The target was a nuclear transport factor 2 family protein from Frankia sp. CN4.

Target sequence: MMAGMVPAFDEVARRLACADVVLEIFRSFDAHDIDGALEFYADDAVFLGVTGREAIKEKMRAGLAPNAARRSRHVIGNLQASALDSRVMLVRYTAVTHTLDGPGPYPPRSVLDQEQEHRCEPDGTMRVIRHHILWP

Starting binder sequence: MSRFEREAFELFREYASEEEAREMARGSAEIYARRDDPDEIVQMVRDANAFFLDDKMDQPDLIDFKRRLRAIAERS

The predicted pose of the binder on its target:
Amino acid sequence: MMAGMVPAFDEVARRLACADVVLEIFRSFDAHDIDGALEFYADDAVFLGVTGREAIKEKMRAGLAPNAARRSRHVIGNLQASALDSRVMLVRYTAVTHTLDGPGPYPPRSVLDQEQEHRCEPDGTMRVIRHHILWP
Amino acid sequence: MSRFEREAFELFREYASEEEAREMARGSAEIYARRDDPDEIVQMVRDANAFFLDDKMDQPDLIDFKRRLRAIAERS
């Protein structure tokens, strides 16, 4: 096997950590756990047209209040993570959203390509610094 | 009320209550007033209203909404 075809263990570990962060974020969103989801975001993160973790939380709470009884399920696929530089990872994926109202079936409502940029902290923790929806 | 705000209100009203649509149109007009690029305006309006509108739109709605919002953002 050629050296250029086997990524360094550090890079592989970072890619796996990025995937875990994305999956935990959407699991938290599906559970309506905004505080838990935003623990994965940097305090200066950019999402939903605003900057700052607390501003993002406030915007999400306002948007979810009318839908508090709603059940959603995000299925994340086609996830790829790659280094932008020594400390920032670019993560791209597709989120398929299902609404779980009633006994089913639950066809997809939307299919949204998304990107996140993750900063790798010194302790190996990934934090979202930018979250971008690629609206169709 | 500006033409953009009025037309955006009518579009939002198809998916939201009158009160909700007014709030979204007002905020969207502020975005519009500070920018010249229709694609940037559309992106920012969609980001600012993401959770509210995404809940009410399936995929064809999202595609149609983009086209119609962009047409409103273009100066005719």

All structures and effects on binding described here were computed, so they are plausible guesses rather than measurements.

## Candidate 1: R46K + M57Q

All told, the R46K + M57Q variant was predicted to bind far more weakly than the starting design, which remained the incumbent. On binder helix 3, R46 had lain against target W135 and hydrogen-bonded to the backbone of target P136, while the binder's loop residue M57 had no stable contact. The variant could not be docked reliably, and neither substitution could be singled out.

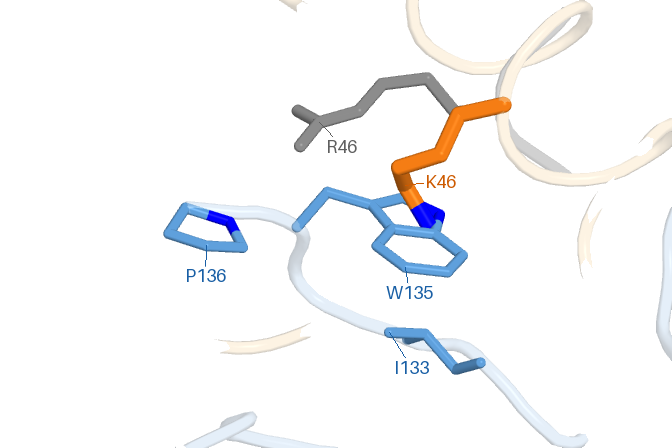
R46K overlaid on the earlier pose near target I133, W135 and P136, with the old side chain gray, the new one orange and target residues blue. Only one of the repeated predictions is pictured each time, with dashes for its possible hydrogen bonds; the text follows the consensus of the predictions, so the two can differ.

## Candidate 2: D47Y + D58E

What D47Y + D58E did was sharply reduce predicted binding. D47, on binder helix 3, had hydrogen-bonded to target W135, and D58 in the loop had only grazed target R109. No trustworthy pose emerged. A bulky ring replacing a short polar side chain seemed the likelier cause, though this pair could not establish that.

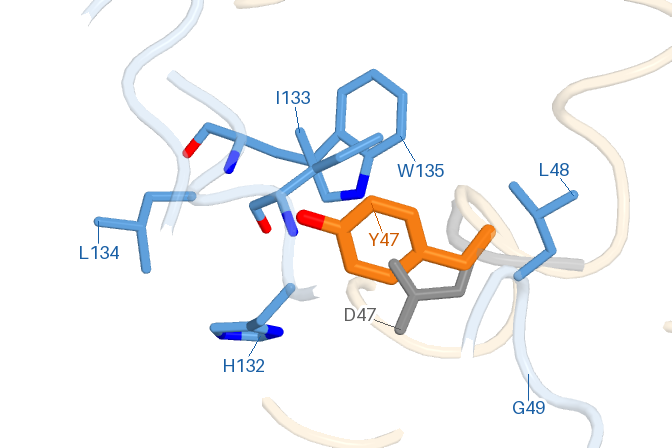
D47Y overlaid on the earlier pose near target L48, H132 and W135.

## Candidate 3: D54L

For D54L, the computed verdict was an improved binder, and it became the incumbent. D54, on binder helix 3, had made a salt bridge and a backbone hydrogen bond with target R109; leucine instead settled against target W135. Binder D47 also reached target L48, and binder F51 reached target F47 and K59, although binder Q43 lost its bond to the target's I133 backbone. Covering the tryptophan with a nonpolar side chain was probably worth more than the ion pair.

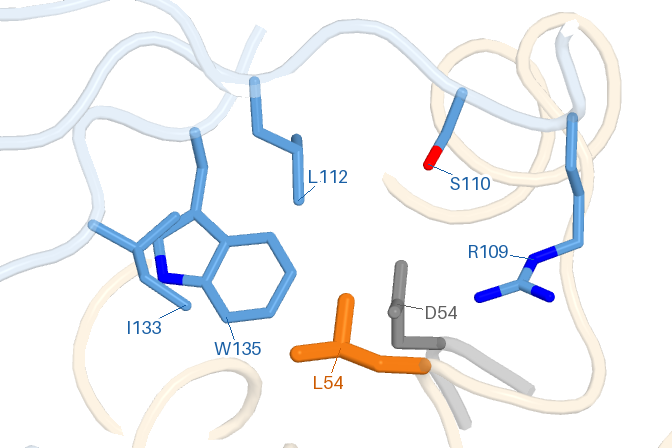
D54L with target R109, L112 and W135.

## Candidate 4: A50Q

Set against the incumbent, A50Q was far inferior in predicted binding. The alanine on binder helix 3 had sat against target W135, whereas glutamine lay against target L48. Binder M57 and F65 now met W135, and the hydrogen bonds from binder R46 and D47 to the target disappeared. A longer, polar side chain apparently could not fit without rearranging the interface.

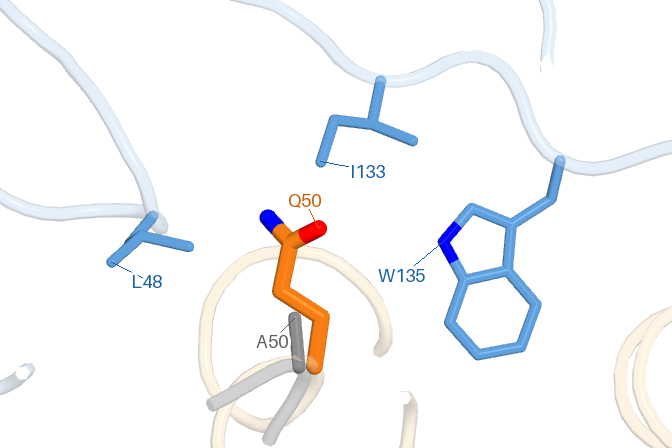
A50Q with target L48, I133 and W135.

## Candidate 5: D47Y

Introduced alone into the incumbent, D47Y produced a large predicted loss in binding. Tyrosine kept the aspartate's contact with target L48 but hydrogen-bonded to target H132 instead of W135. Binder A50 and L54 picked up target L48 and I133, respectively. The ring's bulk, the lost bond to W135, or both probably outweighed these additions.

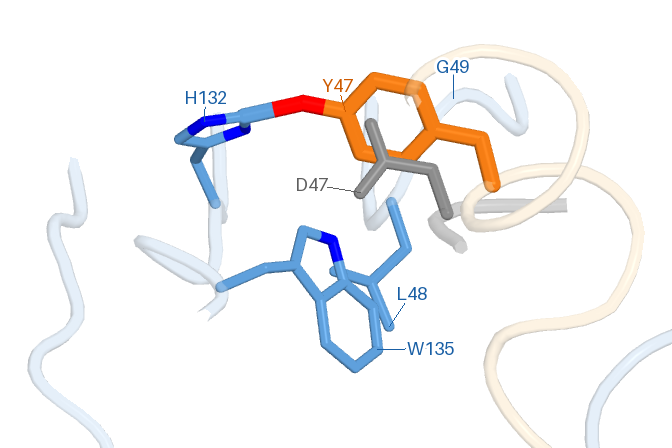
D47Y with target L48, H132 and W135.

## Candidate 6: M44A + A48V

Overall, M44A + A48V was predicted to bind much like the incumbent and was not kept. Both positions lay on binder helix 3. Neither residue at 44 held a lasting contact, and 48 hydrogen-bonded to target K59 through its backbone, which valine could do as well as alanine. Opposing effects could still have cancelled.

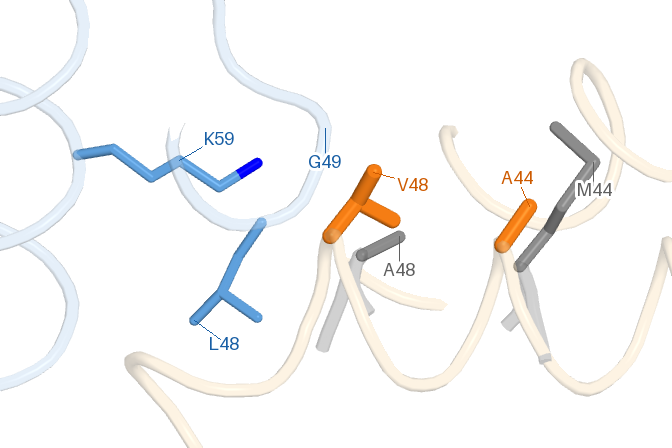
M44A + A48V with target L48, G49 and K59.

## Candidate 7: D47A + Q59E

The predicted effect of D47A + Q59E was a steep drop in binding, with no dependable pose. Binder D47 had touched target L48 and bonded to W135. Q59, on binder helix 4, had rested against target V111 and bonded to its backbone, also pairing backbone to backbone with target R109. Alanine has no side-chain hydrogen bonds to offer, and glutamate lacks glutamine's donor group, so either substitution could have been responsible.

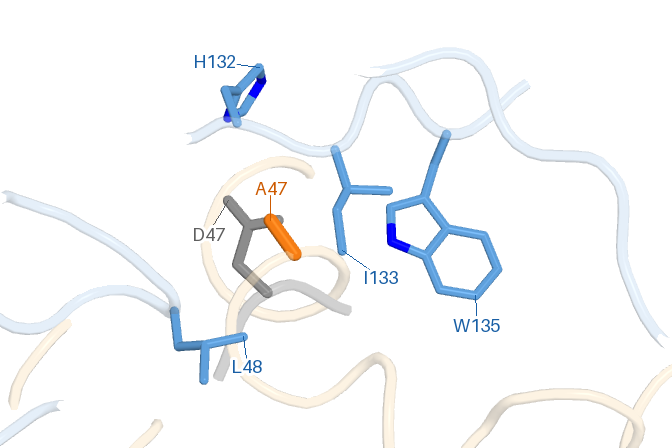
D47A with target L48, H132 and W135.

## Candidate 8: A48V + F52S

The modelled verdict on A48V + F52S was an impaired binder. Binder V48 kept the backbone bond to target K59 and added contact with target G49. On the same helix, F52 had covered target G63, which serine scarcely reached. Binder R46 and D47 also lost their hydrogen bonds to the target. Since candidate 6 had tolerated valine, suspicion fell on losing the aromatic ring, a natural partner for the flat surface at a glycine.

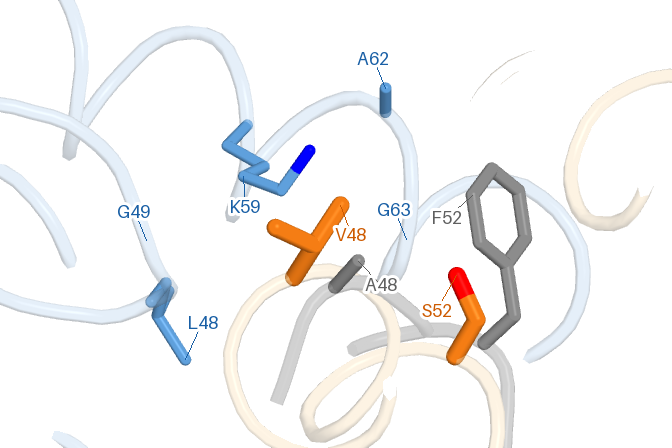
A48V + F52S with target G49, K59 and G63.

## Candidate 9: D47E + L62Y

Compared with the incumbent, D47E + L62Y was computed to bind far worse. Binder D47 had engaged target L48 and W135, and L62 on binder helix 4 had nestled against target W135 and P136. Both substitutions enlarged a neighbor of the tryptophan, so crowding was plausible, but the pose was too uncertain to show it or to apportion blame.

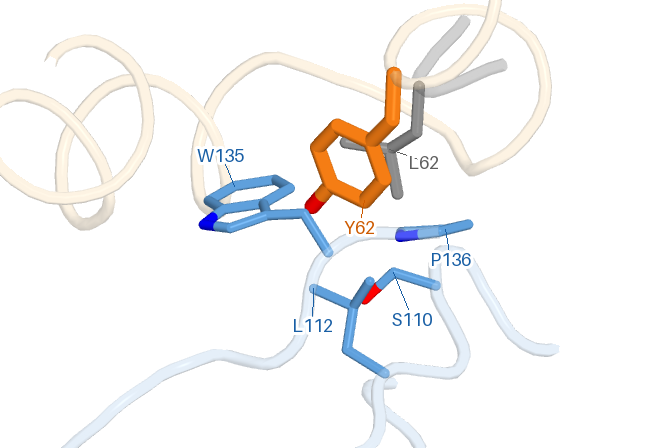
L62Y with target L112, W135 and P136.

## Candidate 10: M57D

Placed in the incumbent, M57D brought a predicted loss in binding. This binder loop residue went from brushing target R109 and S110 to forming salt bridges with target R70 and R109. Meanwhile binder D47 left target L48, and binder F51 left target F47 and K59. The new ion pairs may have drawn the binder into a less favorable position.

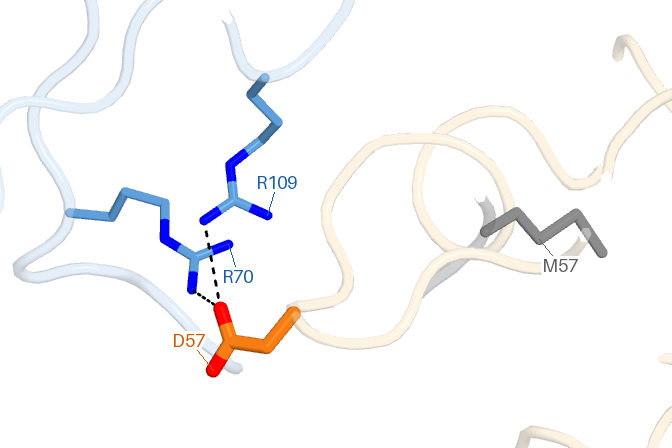
M57D with target R70 and R109, the old binder overlaid on the new pose.

## Candidate 11: Y32A

On balance, Y32A was predicted to bind no differently, and the incumbent stood. Neither side chain at this position on binder helix 2 held any stable target contact. Some contacts came and went elsewhere, including a restored bond from binder Q43 to the target's I133 backbone, without evident net effect.

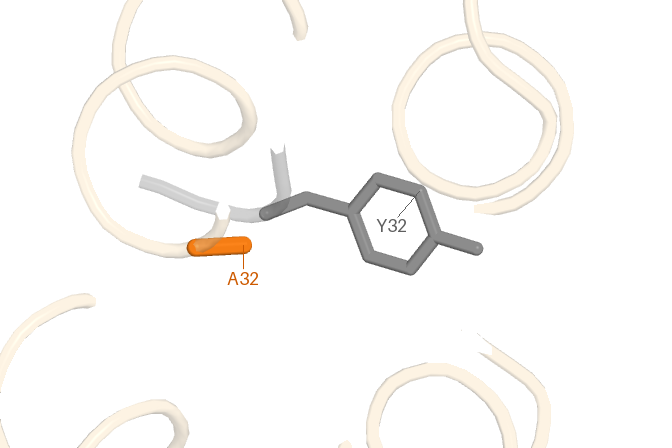
Y32A, with no target residue close enough to be drawn.

## Candidate 12: D55E + D58Y

What D55E + D58Y did was leave predicted binding about where it was, so the pair was dropped. At the end of binder helix 3, glutamate kept D55's salt bridge to target R109 and added one to target R70, plus a backbone bond to R109. Binder Y58 only skimmed R109, against which D58 had rested. Once more, extra charge pairing came with no overall gain.

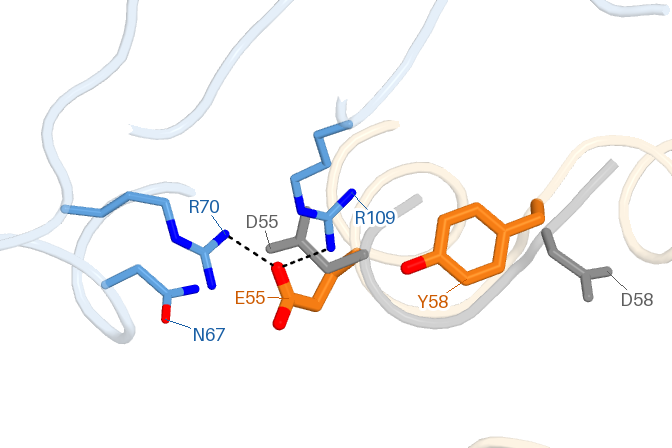
D55E + D58Y with target N67, R70 and R109, the old binder overlaid on the new pose.

## Candidate 13: R46M + I63V

R46M + I63V was judged a better binder in the prediction and became the incumbent. Binder M46 stayed against target W135 while giving up arginine's bond to the P136 backbone. V63, on binder helix 4, fitted against target P136, which isoleucine had hardly reached. Binder L53 also met W135, and binder Q43 regained its bond to the target's I133 backbone. Better nonpolar packing around the target's last two residues was a reasonable explanation, though the credit could not be divided.

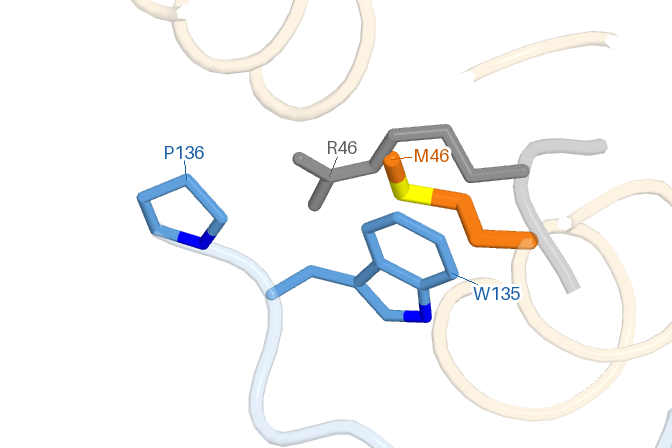
R46M with target W135 and P136.

## Candidate 14: D47S

Set against the new incumbent, D47S was essentially indistinguishable in predicted binding and was not adopted. Serine kept the contact with target L48 and the hydrogen bond to W135, losing only the bond that aspartate now made to target H132. Taken with the tyrosine result, this suggested that binder position 47 needed a short side chain able to bond to W135, and that charge was optional.

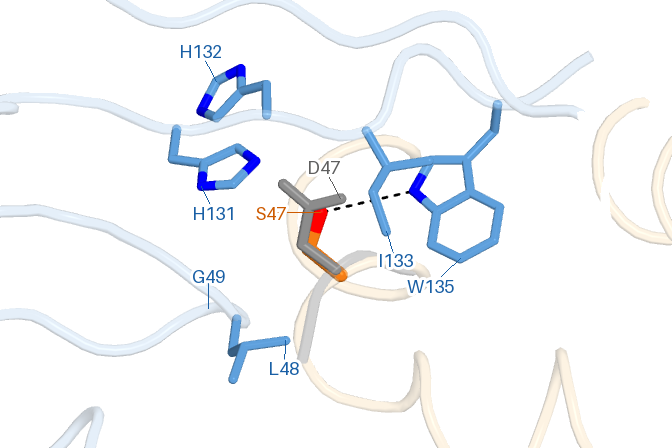
D47S with target L48, H132 and W135.

## Candidate 15: L54Y

Introducing L54Y lowered predicted binding. Binder L54 was by now tucked against target L112 and W135, whereas tyrosine made only glancing contact with target R109 and S110. The site seemed to suit a medium-sized aliphatic side chain better than either a charged group or a large ring.

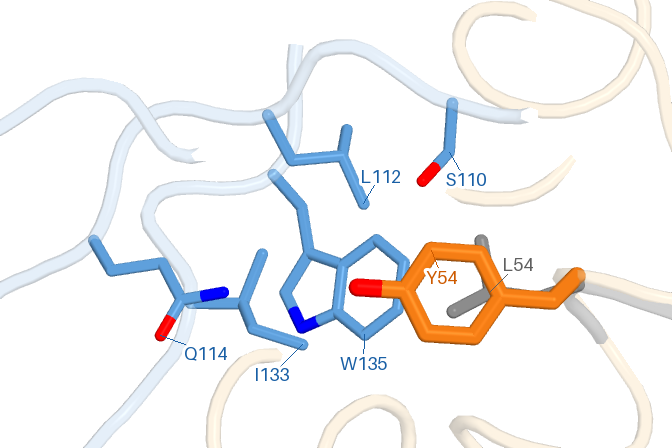
L54Y with target S110, L112 and W135.

## Candidate 16: A48V

All told, A48V alone was predicted to bind more strongly, and it became the incumbent. Its backbone bond to target K59 was unchanged, and binder Q59 and L62 lost contact with target P136, so the contacts did not explain the gain. Valine's earlier appearances had come with second substitutions and in a different background, either of which could have masked a benefit.

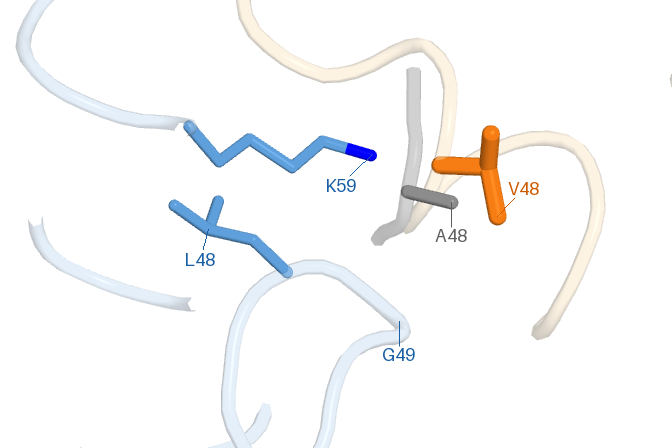
A48V with target L48, G49 and K59.

## Candidate 17: L53R

What L53R did was cut predicted binding severely. L53, on binder helix 3, had leaned on target W135, but arginine found no stable partner. Binder F51, L54 and D55 also lost contact with target L64, L112 and N67, respectively. Putting a charge at the edge of this nonpolar cluster appeared to loosen its neighbors too.

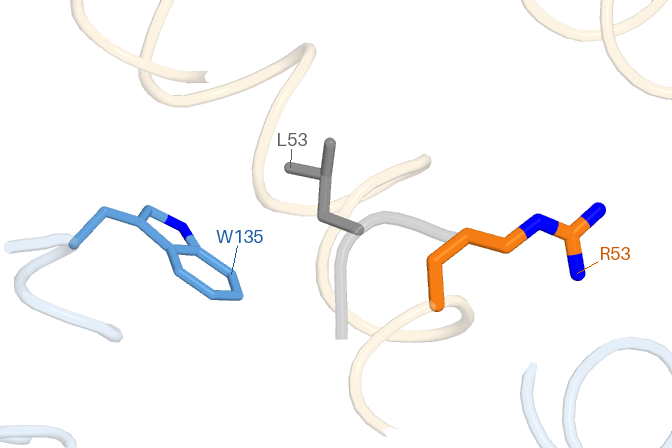
L53R with target W135.

## Candidate 18: D55L

For D55L, the computed verdict was a roughly equivalent binder, and the incumbent stayed. Binder D55 had hydrogen-bonded to target N67 and formed a salt bridge with R70. Leucine lay against both instead and kept the backbone bond to target R109, while binder Q59 gained contacts with target R109 and S110. Packing apparently made up for the lost polar interactions.

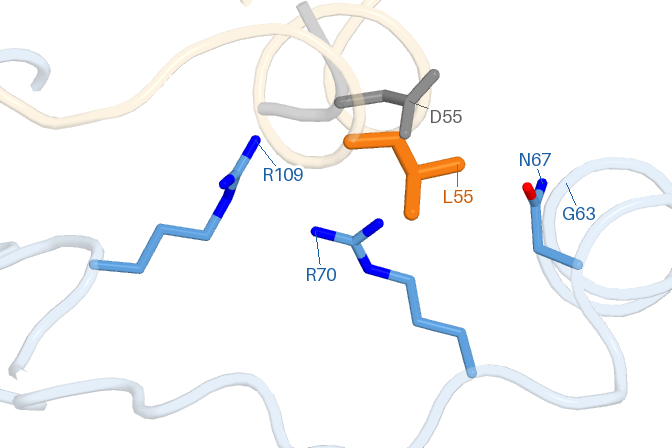
D55L with target N67, R70 and R109.

## The final design and what the target favors

The best design was candidate 16, carrying R46M + A48V + D54L + I63V. It had a confidently modelled interface and was predicted to bind far better than the start.

Final binder sequence: MSRFEREAFELFREYASEEEAREMARGSAEIYARRDDPDEIVQMVMDVNAFFLLDKMDQPDLVDFKRRLRAIAERS

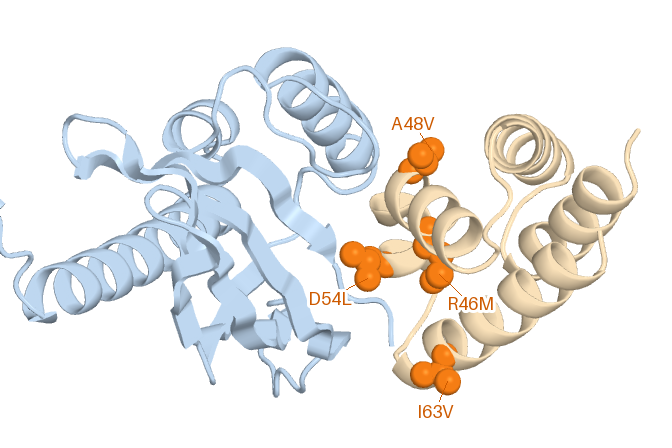
The final complex, with the target pale blue, the binder pale orange and side chains that differ from the start shown as orange spheres.

Above all, the predictions favored a close, largely nonpolar enclosure of target W135, built from binder M46, A50, L53, L54, L62 and K66, with binder V63 against target P136. Position 50 did best as alanine, and 53 and 54 as leucine. Position 47 called for a short hydrogen-bonding side chain, aspartate or serine.

Binder F51 covered a second patch at target L48, M60, G63 and L64, though it was never varied. Nearby, the predictions preferred valine at 48 and probably phenylalanine at 52. Binder Q43, Q59 and K66 supplied hydrogen bonds to the target backbone, but none was tested alone.

The predictions argued against a large ring at binder position 47 or 54, glutamine at 50, arginine at 53 and aspartate at 57. Salt bridges to target R70 and R109 offered no evident advantage, and binder position 55 tolerated leucine as readily as an acid. A snug fit around W135 appeared to matter more.